Side-chain substitutions in a minibinder against a PepSY domain-containing protein

The target was a PepSY domain-containing protein from Hyphomicrobiales.

Target sequence: MRNLVLALGSVLMAAAPALADRPLTEEEKVKLQSAVSAQGCSGGKLEFDDGHYEVDDAKCDDGKTYDLKFDAEFSLIRKKLER

Starting binder sequence: SSMELLLLLIQLFPIQVARMRRNGIDADKYIRRFEAMVKEDSDGSPEAVEKHLKFMQEINDKIAAAQ

Computed backbone of the complex, before any changes:
Amino acid sequence: MRNLVLALGSVLMAAAPALADRPLTEEEKVKLQSAVSAQGCSGGKLEFDDGHYEVDDAKCDDGKTYDLKFDAEFSLIRKKLER
Amino acid sequence: SSMELLLLLIQLFPIQVARMRRNGIDADKYIRRFEAMVKEDSDGSPEAVEKHLKFMQEINDKIAAAQ
């Protein structure tokens, strides 16, 4: 009689990078660009970082460049002058 | 939804008018283009969203060039 060997190795390969960059969704882009424009600014590199939106090097209507941070509801948390 | 995004972009336009005027840009021709685009491209389709988004990006580029 053949012995059947059942290998019950559950290999969970859920090792996706937890901190891999993700693109912003179209909804997030529209909402974040709208929030940036409401601050009198435009442009900048749009990022999502640890539950907040960050906008690096936004050019604002005073002729200066700022780093902006918004919460998940798109409310401004910080406006930091970059120069 | 595409309709919700479209409405958000339409609501952004008065803010962009104020920004253009603060930067010395004649907003009147953009207002006329906006009015025509609202009449013609407001069905809530992804195509309408894209047209309005590109228009807002054009305005942002114009403002940046004036700074």

All structures and effects on binding described here were computed, and only experiments could confirm them.

The first candidate carried L8→I in helix 1 of the binder, and predicted affinity rose sharply. Leucine had rested against target V30 and K31, and isoleucine did the same, so the contacts did not explain the gain. Isoleucine branches closer to the backbone and may have fitted this helical surface better. The candidate became the working design.

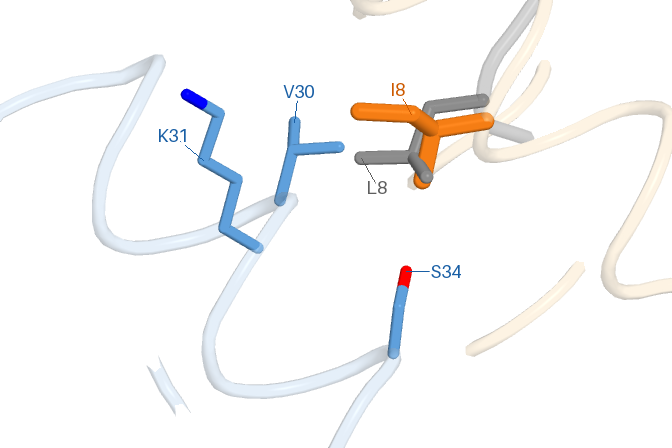
L8→I beside target V30, K31 and S34, with the old side chain in gray, the new one in orange and target residues in blue. Dashes in these pictures mark polar contacts in a single prediction; the description keeps to bonds found in a majority of the models.

L53→A, in the binder's helix 3, was expected to help. Leucine had touched target V30, whereas alanine made no lasting contact. Elsewhere, binder N60 gained a hydrogen bond to target S37, and binder E4 formed a salt bridge with target K31 while also approaching the like charge of target E27. Removing the leucine may have let the binder settle differently. The substitution was kept.

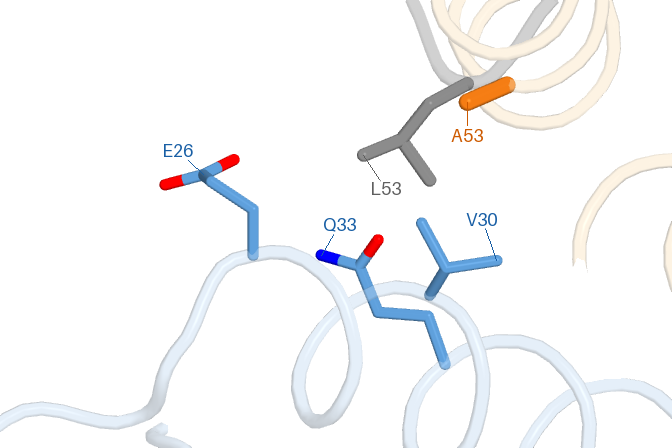
L53→A with target E26, V30 and Q33.

The next candidate combined F34→H in helix 2 with A53→H, and the modelled interface improved. Binder position 34 had no stable contact with the target before or after. H53 reached target V30 and hydrogen bonded to target Q33, as suits a ring with both a flat face and polar nitrogens. That made H53 a plausible contributor, although the two effects could not be separated. Both histidines entered the working design.

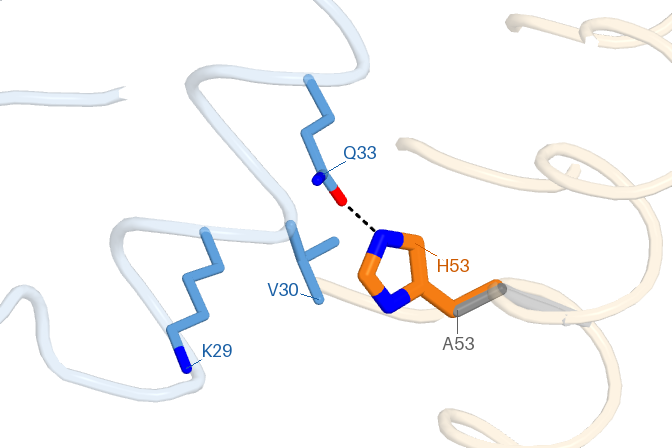
A53→H with target K29, V30 and Q33.

R19→D, in helix 1, brought a large predicted loss. Arginine had lain along target loop residues G40 and C41, hydrogen bonded to the C41 backbone and to target S42, and formed a salt bridge with target D61. With aspartate, the binder could not be placed reliably. A short, negative side chain probably could not reach those partners and might be repelled by D61. The working design kept R19.

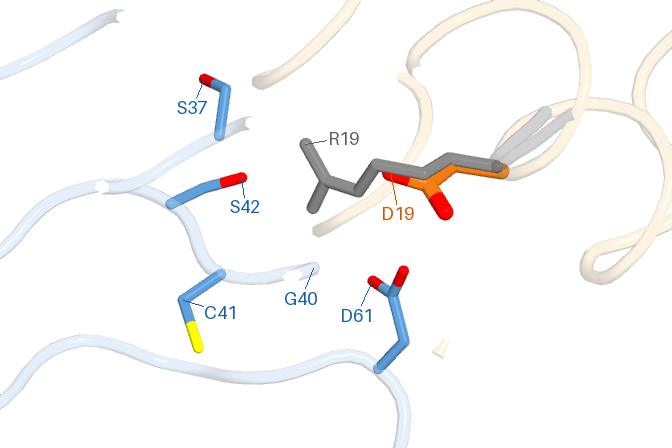
R19→D laid onto the earlier design's pose, with target G40, C41, S42 and D61.

With Q16→L, also in helix 1, predicted affinity fell. Both side chains only grazed target S37, and binder R19 even gained a hydrogen bond to the backbone of target G40. The contacts gave no clear reason for the loss, and the substitution was dropped.

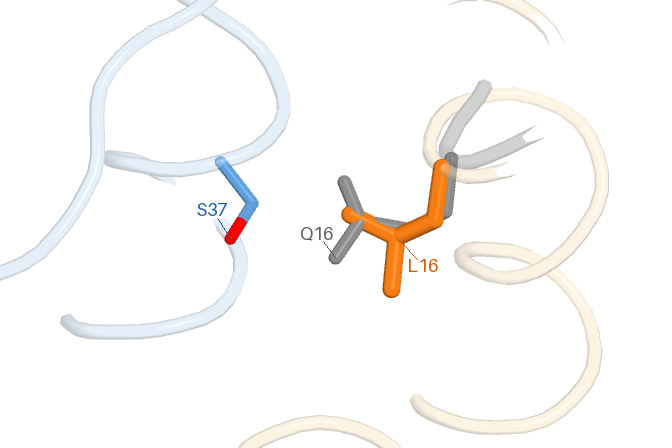
Q16→L beside target S37.

The candidate with L5→Y, near the start of helix 1, was expected to be a much weaker binder. Leucine had nestled against target E27, V30 and K31, where the carbon stems of the charged residues could extend the valine's nonpolar surface. Tyrosine gave no dependable binding arrangement, perhaps because its long, rigid ring did not fit there. L5 stayed.

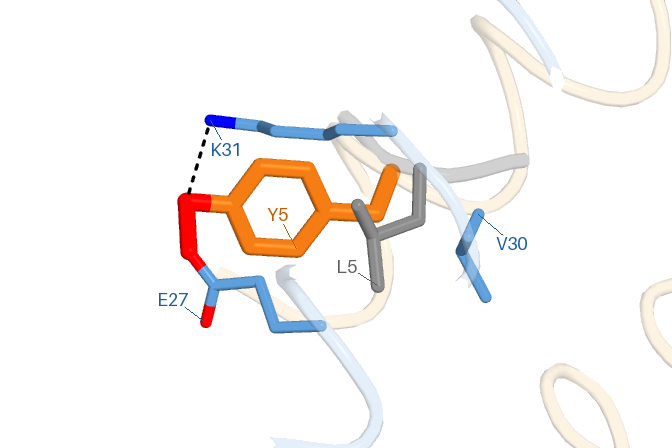
L5→Y with target E27, V30 and K31.

R19→V was expected to hurt badly. The binder's position on the target became uncertain. Valine carries no charge to repel target D61, which suggested that losing arginine's reach and polar bonds was damaging enough, though valine's poor fit to helices may have added to the cost. The candidate was set aside.

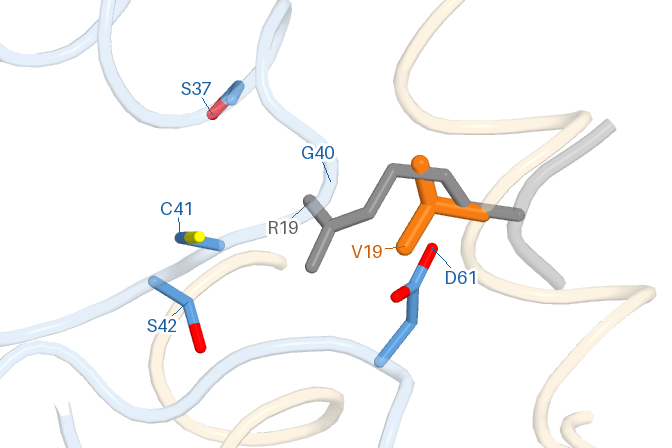
R19→V with target G40, C41, S42 and D61.

Pairing L9→F with R19→K, both in helix 1, made predicted affinity fall steeply. Binder L9 had leaned on target V30, but the variant yielded no trustworthy complex to compare. Phenylalanine might have crowded V30, and lysine, though positive, lacks arginine's broad hydrogen-bonding head. Neither substitution could be blamed alone, and neither was kept.

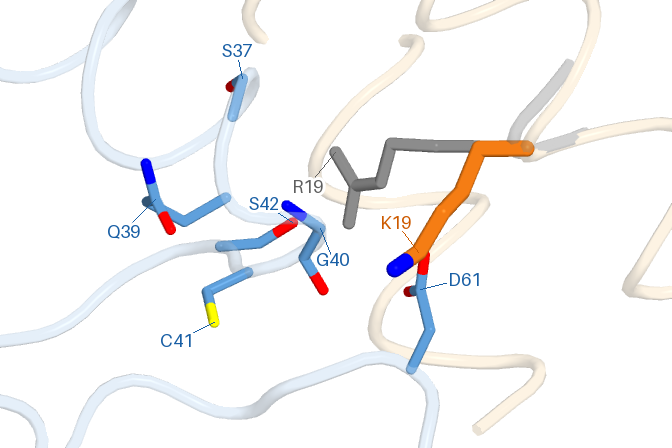
R19→K laid onto the earlier design's pose, with target G40, C41, S42 and D61.

R19→Y produced a large predicted loss. No well-defined binding mode replaced the one in which arginine had held the target loop. Tyrosine is large and can hydrogen bond, but cannot form a salt bridge with target D61, so bulk with a polar tip was apparently not enough. The working design was unchanged.

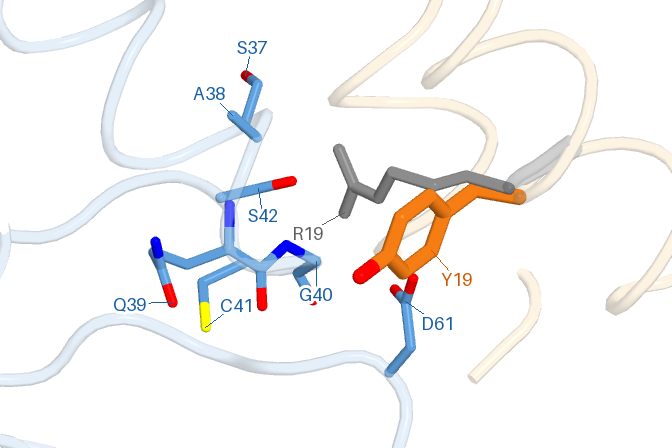
R19→Y laid onto the earlier design's pose, with target residues S37 through S42 and D61.

When R19→K was combined with N60→D in helix 3, the modelled interface deteriorated greatly. Lysine hydrogen bonded to target S37 and the backbone of target C41, but lacked arginine's loop packing and its links to target S42 and D61. Binder N60 had hydrogen bonded to target S37 and S42; aspartate stayed against S42 but bonded to the backbone of target G43 instead.

The changes spread further. Binder L12 traded target S34 for Q33, binder I8 recovered a lapsed contact with target V30, binder H53 bonded to target E26, and binder E4 lost its salt bridge with target K31. This suggested a shifted, poorer fit, to which either substitution could have contributed. Both were discarded.

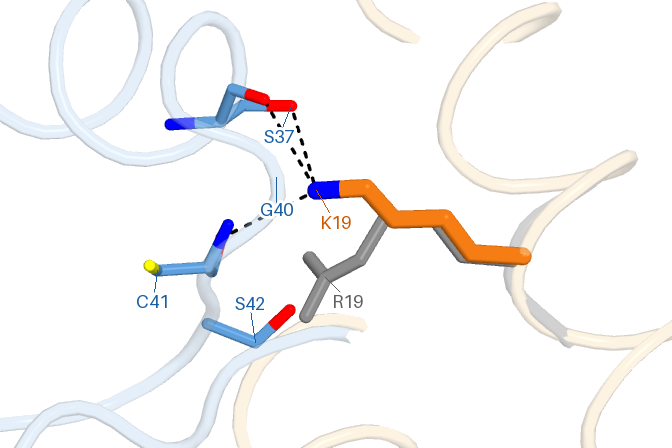
R19→K with the old binder laid onto the new pose, beside target S37, G40, C41 and S42.

N60→H alone was expected to weaken binding severely. Asparagine's compact amide had linked target S37 and S42, whereas histidine left the binder without a reliable placement. The larger ring probably could not present its polar atoms to the serines in the same geometry. N60 was retained.

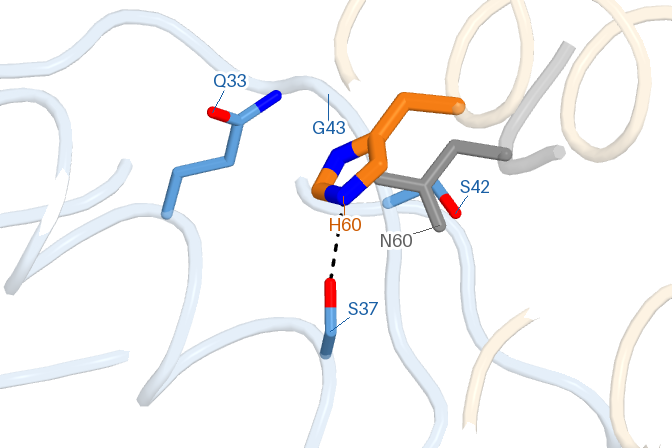
N60→H with target Q33, S37, S42 and G43.

H53→W lowered predicted affinity. Tryptophan preserved the contact with target V30 but not the hydrogen bond to target Q33, suggesting that a bigger aromatic surface did not make up for the polar interaction. The working design kept histidine.

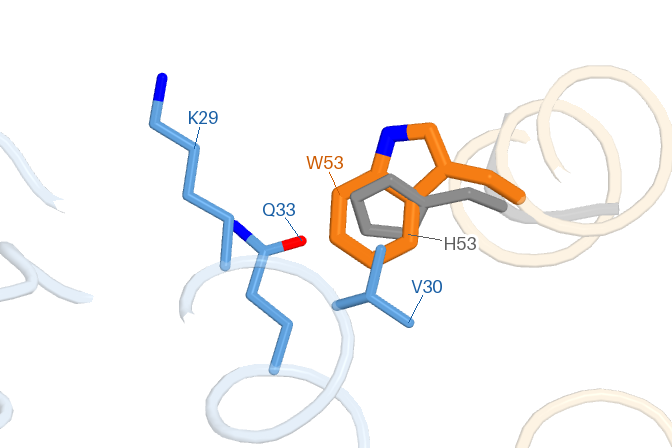
H53→W with target K29, V30 and Q33.

H53→L restored the starting residue, at a large predicted loss. Leucine also touched target V30 without bonding to target Q33. Binder I8 picked up V30 and binder Q57 picked up Q33, but binder E4 and L5 both lost hold of target K31. The E4 salt bridge had first appeared when this leucine was removed, so L53 may have favored a poorer seating of helix 1. Size alone was an unlikely cause, since the larger tryptophan had cost less. The reversion was not adopted.

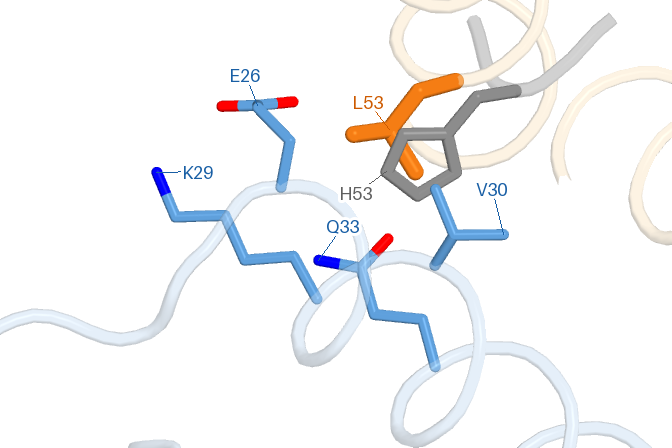
H53→L with target E26, K29, V30 and Q33.

With R19→P, predicted affinity fell sharply, and no credible complex emerged. Proline could supply none of arginine's bonds to target C41, S42 and D61, and it may also have kinked helix 1. Arginine stayed in the working design.

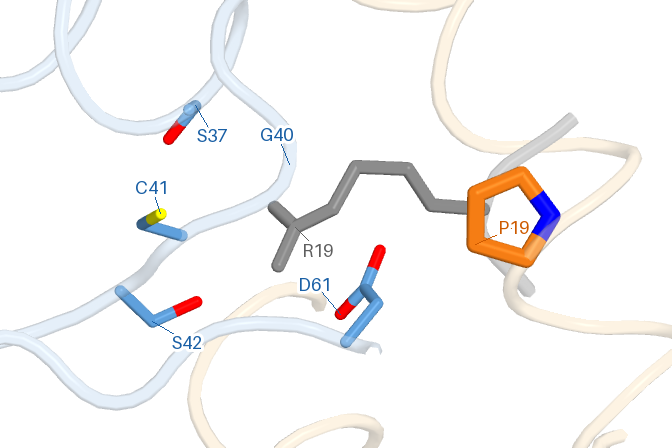
R19→P laid onto the earlier design's pose, with target G40, C41, S42 and D61.

A candidate joining S42→P in a binder loop with H53→L was expected to be a far weaker binder. Neither residue at binder position 42 engaged the target steadily. L53 again touched only target V30, binder E4 and L5 again lost target K31, and binder N60 lost its bond to target S37. The resemblance to H53→L alone suggested that leucine could account for the loss and that proline offered no rescue. Neither was carried forward.

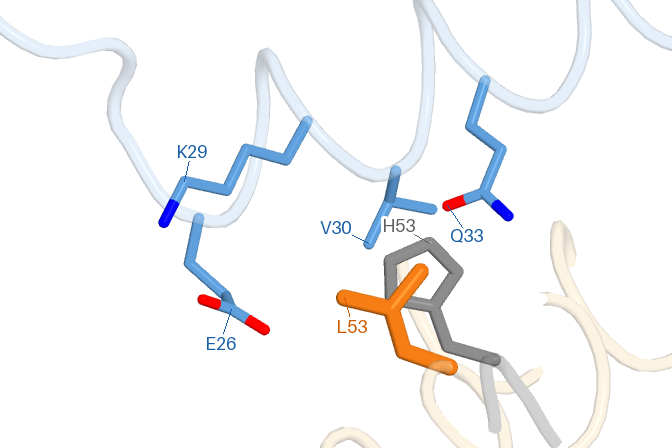
H53→L beside target E26, K29, V30 and Q33.

R19→L was expected to hurt greatly, and the binder's placement was again uncertain. Leucine suits helices well, so the likelier cause was that a nonpolar side chain could not replace arginine's hydrogen bonds to the target loop or its salt bridge with target D61. The substitution was dropped.

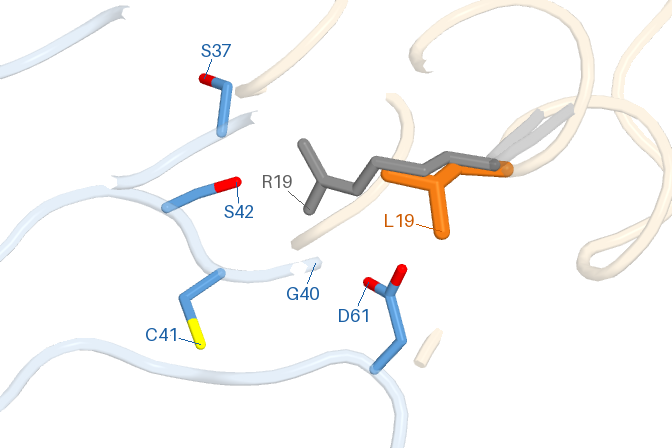
R19→L laid onto the earlier design's pose, with target G40, C41, S42 and D61.

Q16→I in helix 1 together with N60→R in helix 3 gave a large predicted loss. Binder Q16 had brushed target S37, and binder N60 had bonded to target S37 and S42, but the variant could not be positioned with any certainty. Arginine may have been too long to take asparagine's place, and a nonpolar residue at position 16 had already fared poorly. The two effects could not be separated, and neither substitution was kept.

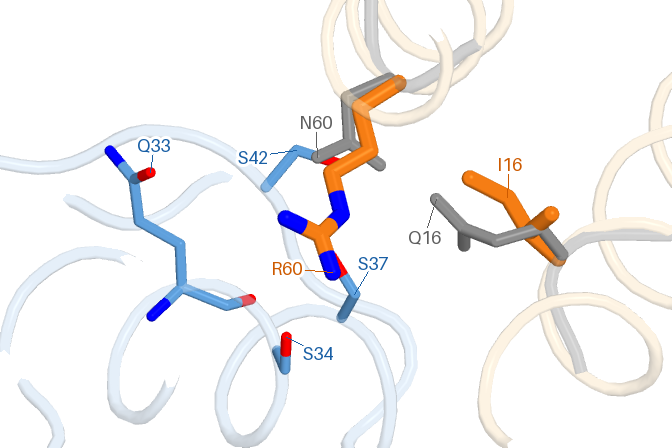
N60→R and Q16→I laid onto the earlier design's pose, with target Q33, S34, S37 and S42.

The best design overall was the third candidate, which differed from the start by L8→I, F34→H and L53→H. It was expected to be a much stronger binder than the starting design, and its interface was modelled with confidence.

Final binder sequence: SSMELLLILIQLFPIQVARMRRNGIDADKYIRRHEAMVKEDSDGSPEAVEKHHKFMQEINDKIAAAQ

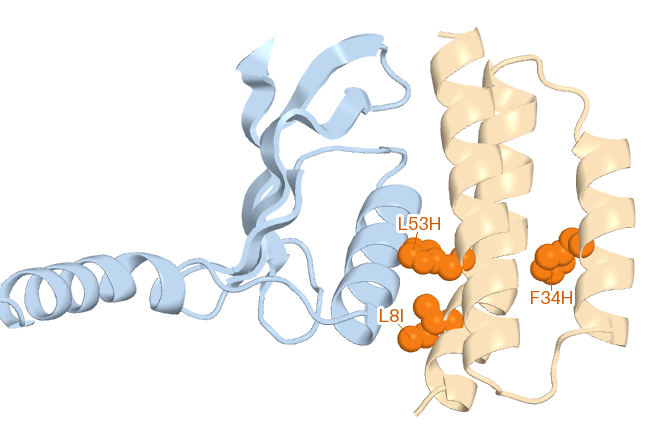
The final complex, with the target in pale blue, the binder in pale orange and the side chains that differ from the start as orange spheres.

The predictions favored a binder that laid aliphatic side chains along the target helix from E27 to A38. Binder L5, I8, L9, L12 and I15 formed this strip, with isoleucine preferred to leucine at position 8, and binder E4 paired with target K31 beside it. Polar contacts held the neighboring surface. Position 19 called for arginine, reaching target G40, C41, S42 and D61, and position 60 for a compact asparagine linking target S37 and S42. At position 53, histidine both touched target V30 and bonded to target Q33. Binder Q67 also contacted target K59 and D61, although it was never varied.

The predictions argued most consistently against replacing binder R19, since every candidate without it fared far worse, though lysine was tried only alongside other substitutions. They also disfavored tyrosine at binder position 5, leucine at 16, histidine at 60, and tryptophan or especially leucine at 53.